Biochemist: The target is an archaeal polynucleotide kinase, with this sequence: MSKTPIIICDIDGTIAKRKNREPYEYDKIETDTPIKPVIDCVKALSICNAAKVYFVSGREGTPSCKAQTIYWINKHFDWEKPYNYELFMRKVKDYRKDSIVKREIYDEVIAGNFNVIMVFDDRDQMVNMWRKDLGLICLQTNYGDF

The starting minibinder is: SPIEQMLRAFFELLRQAKSPPQADDILDALVNVLLAMPPEQRREAVRQMLRFVAEDPVRLAEKVRETLREVRS

The predicted pose of the binder on its target:
Amino acid sequence: MSKTPIIICDIDGTIAKRKNREPYEYDKIETDTPIKPVIDCVKALSICNAAKVYFVSGREGTPSCKAQTIYWINKHFDWEKPYNYELFMRKVKDYRKDSIVKREIYDEVIAGNFNVIMVFDDRDQMVNMWRKDLGLICLQTNYGDF
Amino acid sequence: SPIEQMLRAFFELLRQAKSPPQADDILDALVNVLLAMPPEQRREAVRQMLRFVAEDPVRLAEKVRETLREVRS
Repeated sequence: MSKTPIIICDIDGTIAKRKNREPYEYDKIETDTPIKPVIDCVKALSICNAAKVYFVSGREGTPSCKAQTIYWINKHFDWEKPYNYELFMRKVKDYRKDSIVKREIYDEVIAGNFNVIMVFDDRDQMVNMWRKDLGLICLQTNYGDF
Repeated sequence: SPIEQMLRAFFELLRQAKSPPQADDILDALVNVLLAMPPEQRREAVRQMLRFVAEDPVRLAEKVRETLREVRS
């Protein structure tokens, strides 16, 4: 019947831009700069539609990376889990492509359980998966060299 | 209001769009959100959008033209 509305939101390249770190230097997540226009849109869409945000990230879900990611999100969204969002990450030592990892998370957690009203993602490969493979409405937040 | 905040956020993304395909994606996303709204909320959102156009119609029109011009003829 009527399913609970949610928003799927990517992190790296969508709401956070790495400044002075390599992708795997998770101890430097605090240096990531917020992409405020996207953050503002995600928050406003969430509030307007009473839709919880499900962050689906290719970041490796080590305890340290998860904790720092949560701290970063809470700071820049002024939010608290579990009231505003959920966070799902790549399993520790899972080296598969981002599209495979994110599709698995979608299939296990989201598919059939929620009404996905919007996806925010930046990479063409991921956007094609959301739009073409899954038939979801996806706003591509950036174009060009990813 | 939540509707006003949402519209301002979409328009800011549109204003910062770097290419016609990006602008089209933002517009498509907004249209889909509006179509999913209950009719009363959708009408209020449209009224709010008309207010934004009345506030700065020249700037909005020029941004749209710039975006469309980048899609080569």

Structural biologist: The structures and outcomes that follow are all computed predictions, not measurements.

Biochemist: Is M to Y at position 37 of the binder bad news for binding?

Structural biologist: No, the prediction is good news, and this becomes the best design so far. The loop methionine only grazes the target's C48. Tyrosine rests against the target's N49 and hydrogen bonds to it, so a ring with a polar tip seems to suit this spot.

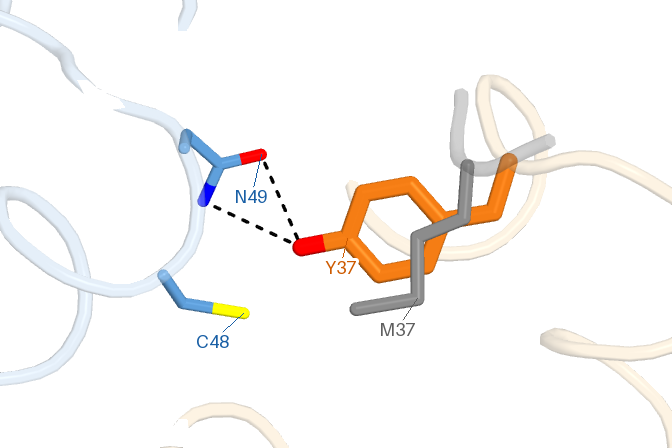
M to Y at position 37 near the target's C48 and N49, with the old side chain gray, the new one orange and target residues blue. In every panel, a dashed line is a polar contact in that particular model; only those that persist from model to model count as bonds in the text.

Biochemist: How does A to S at position 29 change affinity?

Structural biologist: It probably leaves it unchanged, so alanine stays. Either residue, in the binder's second helix, touches the target's M118 and L139. Those greasy side chains offer a hydroxyl little, but serine is apparently small enough to fit.

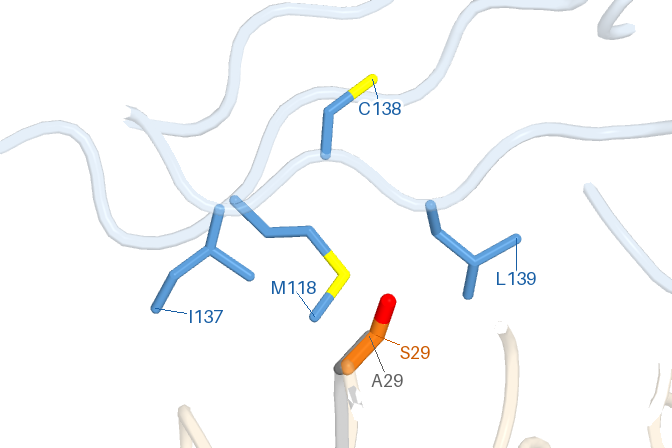
A to S at position 29, with the target's M118 and L139.

Biochemist: Is the candidate with D to V at position 56 worse at binding than the best design so far?

Structural biologist: No, it is predicted to be better, and valine is kept. Neither residue at this loop position holds a steady contact with the target. The binder's L13 newly reaches the target's L139, but the contacts don't reveal why.

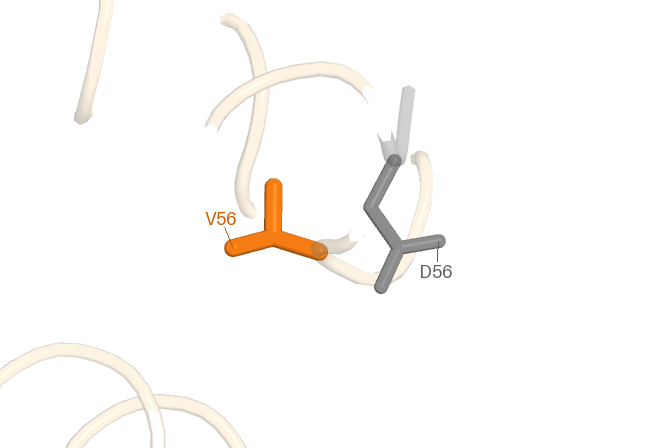
D to V at position 56, with the old binder overlaid on the new pose and no target residue near enough to draw.

Biochemist: Suppose we introduce Q to W at position 22. What happens to binding?

Structural biologist: Probably little, so glutamine stays. This second-helix residue trades contact with the target's Y143 for its loop neighbor N142. The binder's Q16 gains a hydrogen bond to Y143 while D25 loses one, and the exchanges may simply cancel.

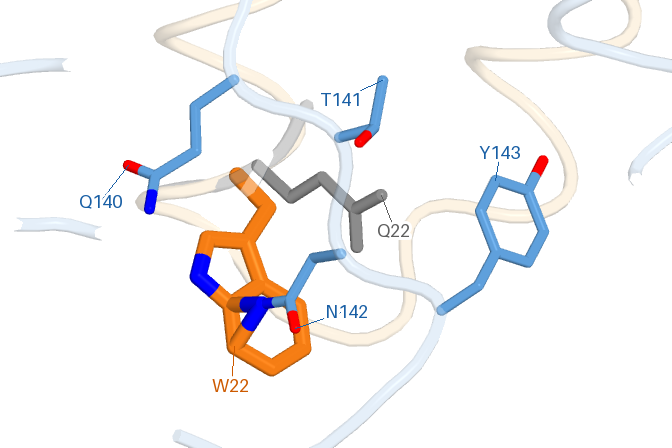
Q to W at position 22, with the target's N142 and Y143.

Biochemist: Would a candidate with L to A at position 13 and D to Y at position 25 beat the best design so far?

Structural biologist: It is predicted to fall far short, with no reliable placement on the target, and both are dropped. In the first helix, L13 nestles among the target's P37, V38, C41 and L139. In the second, D25 forms a salt bridge with the target's R131 and a hydrogen bond to Y143. Alanine would shrink the hydrophobic contact and tyrosine would remove the charge, but I can't apportion the blame.

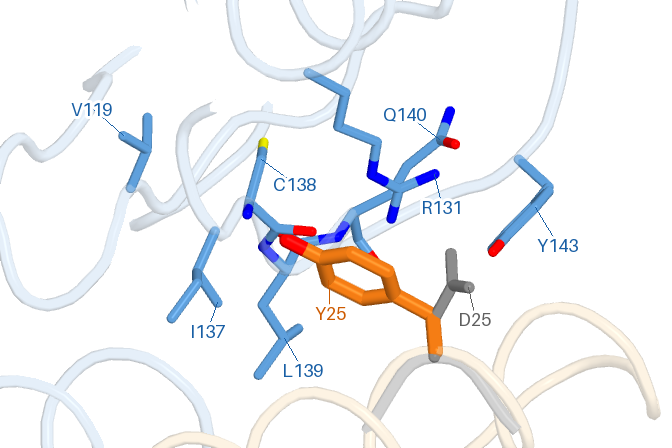
D to Y at position 25, overlaid on the earlier pose, with the target's R131, L139 and Y143.

Biochemist: Explain what E to R at position 12, together with Q to H at position 22, does to binding.

Structural biologist: The pair enhances predicted binding, and both carry forward. In the first helix, glutamate has no steady partner, whereas arginine touches the target's P37 and forms a salt bridge with D40. Histidine retains glutamine's contact with the target's Y143, adds N142 and hydrogen bonds to the backbone of Q140. Both look useful, though they arrive together and neither can claim the gain alone.

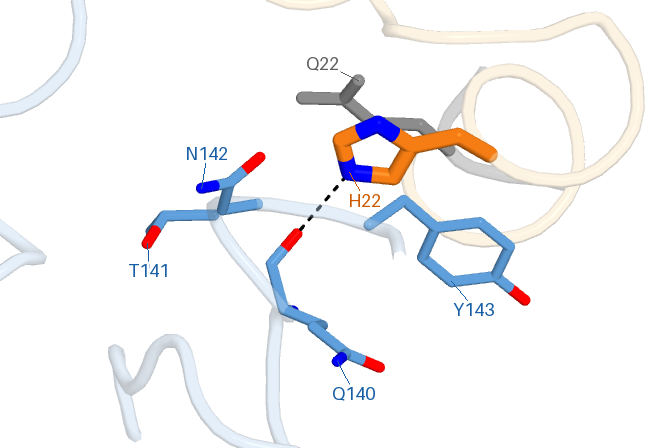
Q to H at position 22, with the target's Q140, N142 and Y143.

Biochemist: Is M to R at position 6 bad news for binding?

Structural biologist: Yes, very bad in the prediction, which finds no convincing bound arrangement. We keep the first helix's M6, which lies against A44, L45 and C48 on a target helix. That nonpolar patch is presumably a poor home for a charge.

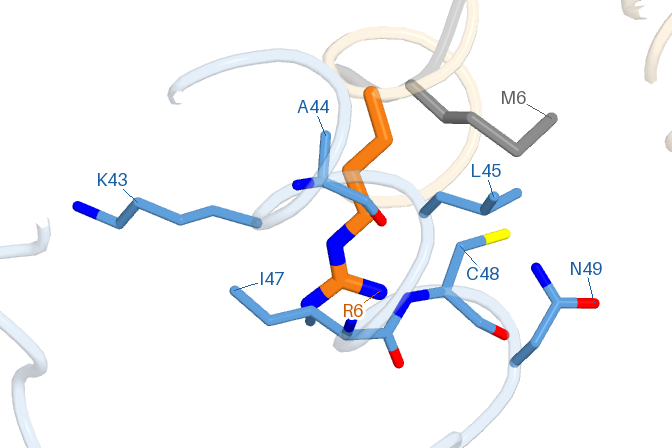
M to R at position 6, overlaid on the earlier pose, with the target's A44, L45 and C48.

Biochemist: How does M to S at position 6 change affinity?

Structural biologist: It probably lowers it sharply, again leaving the placement uncertain, so methionine remains. Serine is uncharged, but short and polar. I infer that the patch needs to be covered by a sizable hydrophobic side chain.

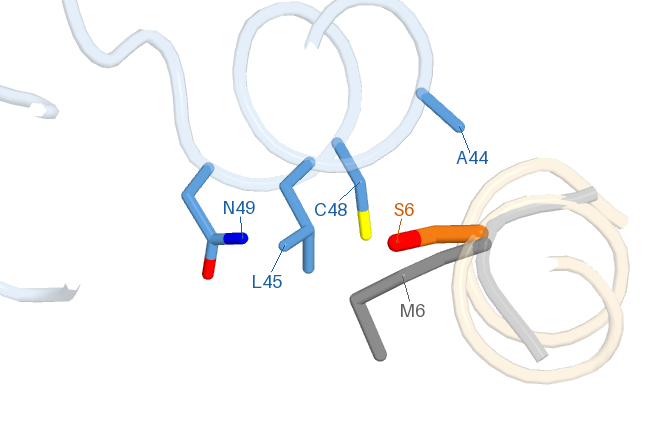
M to S at position 6, with the target's A44, L45 and C48.

Biochemist: Is the candidate with R to F at position 12 worse at binding than the best design so far?

Structural biologist: Yes, it is predicted to be far worse, with no dependable pose, and arginine stays. Phenylalanine cannot form the salt bridge to the target's D40. Yet the earlier glutamate manages without it, so that loss is an incomplete explanation. A bulky nonpolar ring may itself be unwelcome here.

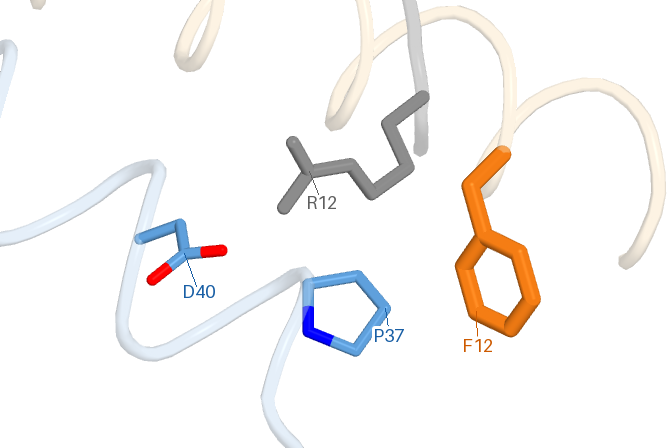
R to F at position 12, with the target's P37 and D40.

Biochemist: Suppose we introduce F to Y at position 10 and L to Y at position 13. What happens to binding?

Structural biologist: It probably weakens greatly, with no trustworthy docking, so neither is adopted. F10, in the first helix, sits among the target's C41, L45, M118 and L139, and L13 fills the adjoining hydrophobic site. Added hydroxyls and bulk could disrupt that fit, though either replacement might be responsible.

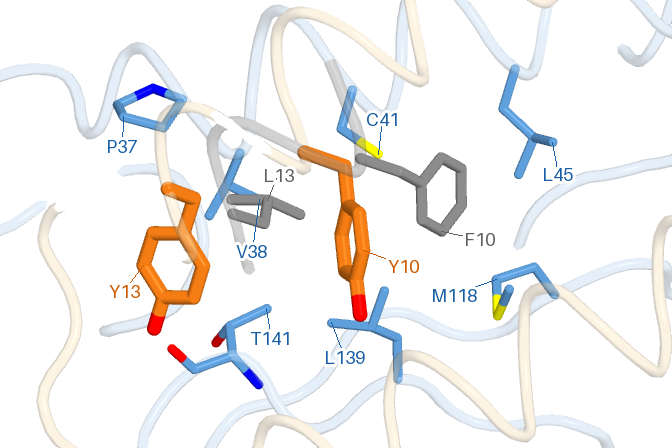
F to Y at position 10 and L to Y at position 13, overlaid on the earlier pose, with the target's P37, V38, C41, L45, M118 and L139.

Biochemist: Would a candidate with P to I at position 21 beat the best design so far?

Structural biologist: Most likely yes, and it takes over. Both residues, early in the second helix, merely brush the target's Y143. Elsewhere, the binder's K18 gains a hydrogen bond to the target's N142 and A9 meets D40, while contacts at positions 12, 13 and 29 thin out. Removing proline may let the neighboring loop settle differently, but that is conjecture.

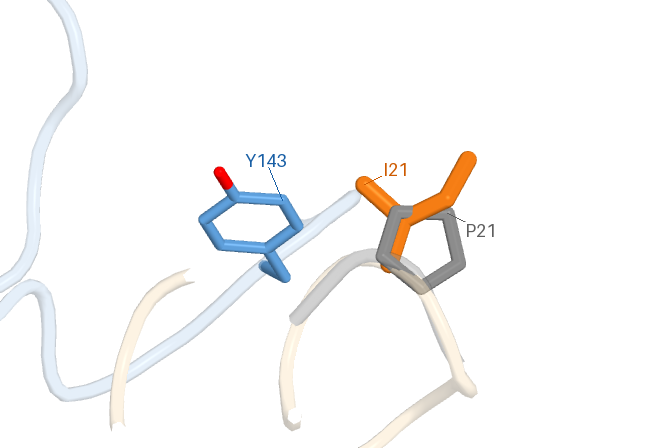
P to I at position 21, with the target's Y143.

Biochemist: Explain what H to L at position 22 does to binding.

Structural biologist: It impairs modelled binding, so histidine stays. Leucine touches the target's F146 but gives up N142, Y143 and the hydrogen bond to the Q140 backbone. The binder's F10 and L13 also lose the target's L139. Glutamine, tryptophan and histidine all have a polar group and stay against the N142 and Y143 loop, which a purely greasy side chain may suit less well.

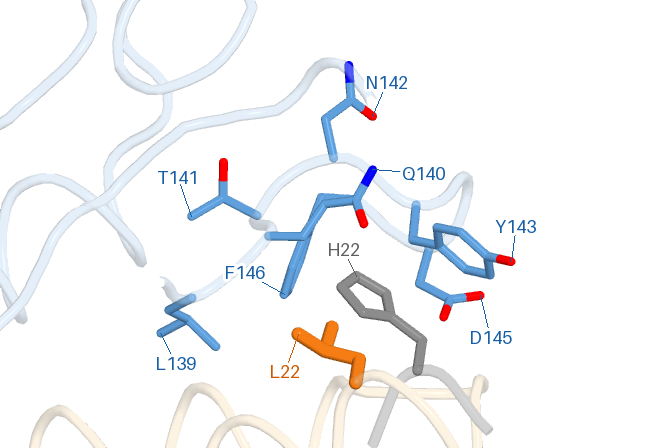
H to L at position 22, with the target's Q140, N142, Y143 and F146.

Biochemist: Is F to T at position 10 bad news for binding?

Structural biologist: Yes, the predicted loss is large, and we retain phenylalanine. Its ring spans the target's helical C41 and L45 and the strand residues M118, F120 and L139. Threonine scarcely reaches C41, presumably leaving this hydrophobic pocket unfilled.

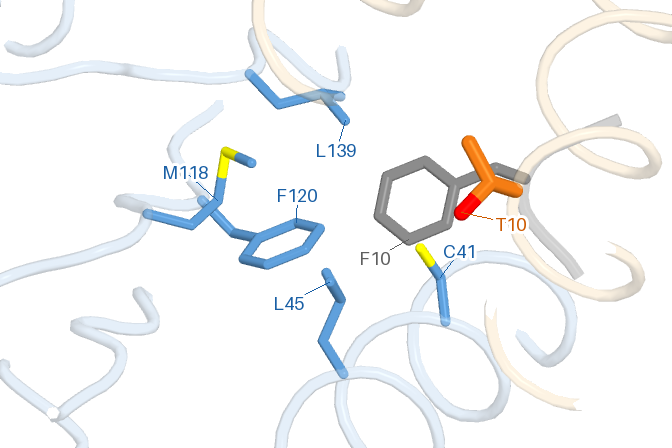
F to T at position 10, with the target's C41, L45, M118, F120 and L139.

Biochemist: How does P to R at position 2, with Q to E at position 16, change affinity?

Structural biologist: It probably lowers it, and both are set aside. In the first helix, arginine keeps proline's contact with the target's C48 and adds I47, while glutamate touches P37 just as glutamine does. Elsewhere some contacts return and others go, including the binder's K18 hydrogen bond to N142. Neither new charge finds a salt bridge, but the contacts don't single out a cause.

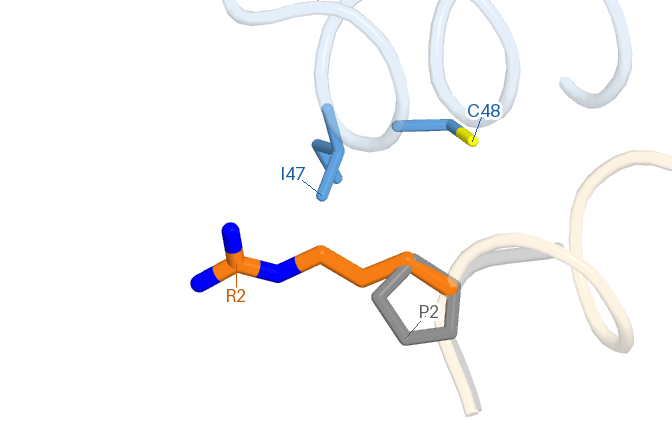
P to R at position 2, with the target's I47 and C48.

Biochemist: Is the candidate with A to R at position 36 worse at binding than the best design so far?

Structural biologist: Yes, it is predicted to be worse, so alanine remains. At the end of the second helix, alanine has no lasting contact, while arginine hydrogen bonds to the target's N115. However, the binder's nearby V33 loses the target's M118 and I137. The new bond may not repay that lost hydrophobic packing.

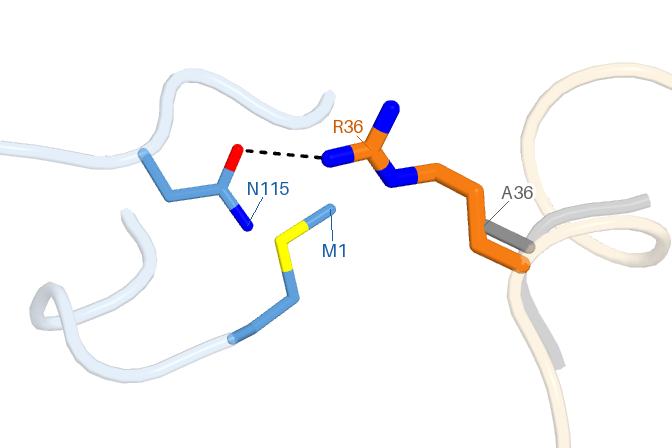
A to R at position 36, with the target's M1 and N115.

Biochemist: Suppose we introduce M to D at position 6. What happens to binding?

Structural biologist: It probably weakens, and methionine stays. The binder adopts a different pose, in which aspartate forms a salt bridge with the target's R131, touches L139 and hydrogen bonds to the Q140 backbone. It has left A44, L45 and C48 altogether, which fits the idea that this patch disfavors polar side chains.

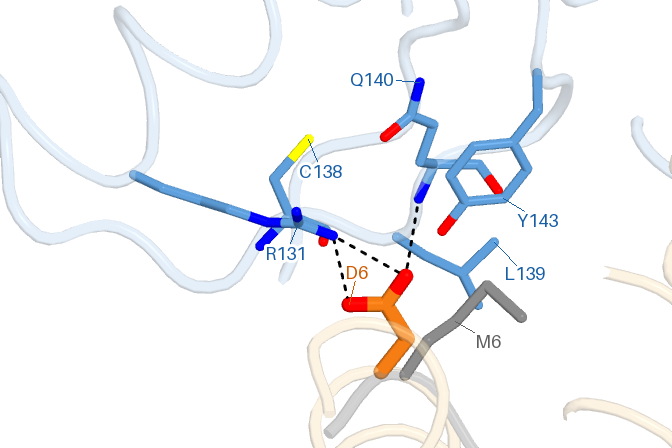
M to D at position 6, with the old binder overlaid on the new pose and the target's R131, L139 and Q140.

Biochemist: Would a candidate with S to E at position 19 beat the best design so far?

Structural biologist: No, it is expected to fall far short, and serine stays. This loop residue lightly touches the target's Y143, while glutamate finds no stable partner. The binder's K18 loses its bond to N142, and V33 shifts from M118 and I137 to L45. Serine may help shape the start of the second helix, though its slight contact can't explain so large a drop.

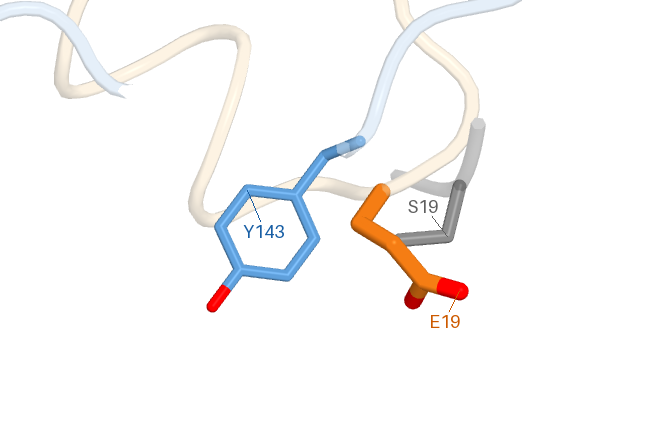
S to E at position 19, with the target's Y143.

Biochemist: Which design is best overall?

Structural biologist: The one combining E to R at position 12, P to I at position 21, Q to H at position 22, M to Y at position 37 and D to V at position 56. It is predicted to bind far better than the starting design, with a confidently modelled interface.

Its sequence is: SPIEQMLRAFFRLLRQAKSPIHADDILDALVNVLLAYPPEQRREAVRQMLRFVAEVPVRLAEKVRETLREVRS

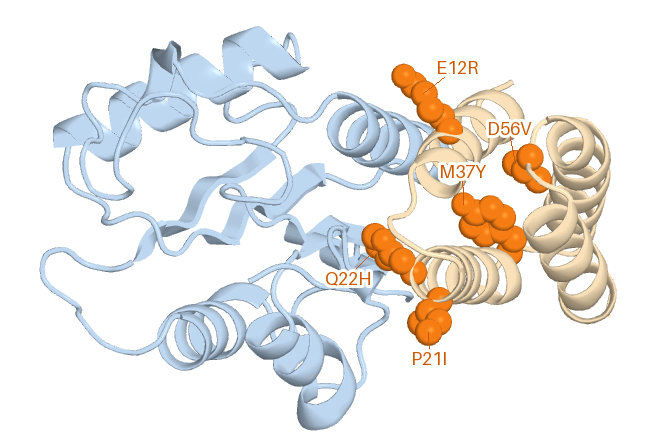
The final complex, with the target pale blue, the binder pale orange and side chains that differ from the start as orange spheres.

Biochemist: What does this target want from a binder?

Structural biologist: The predictions favor a hydrophobic center. The binder's M6 covers the target's A44, L45 and C48, and F10 fills the pocket between helix and strands. L13 lies beside them, though it changes only in paired replacements. The second helix adds I26, a small residue at position 29 and V33 against the target's L139, M118 and I137.

Around that center, they favor matched polar partners: the binder's R12 with the target's D40, D25 with R131, H22 with the Q140 backbone, K18 with N142 and Y37 with N49. They also prefer I21, V56 and S19, for reasons direct contacts leave unclear.

They argue against polar or charged residues at position 6, a small polar one at 10, phenylalanine at 12, glutamate at 19, leucine at 22 and arginine at 36, where a new hydrogen bond comes with lost packing nearby.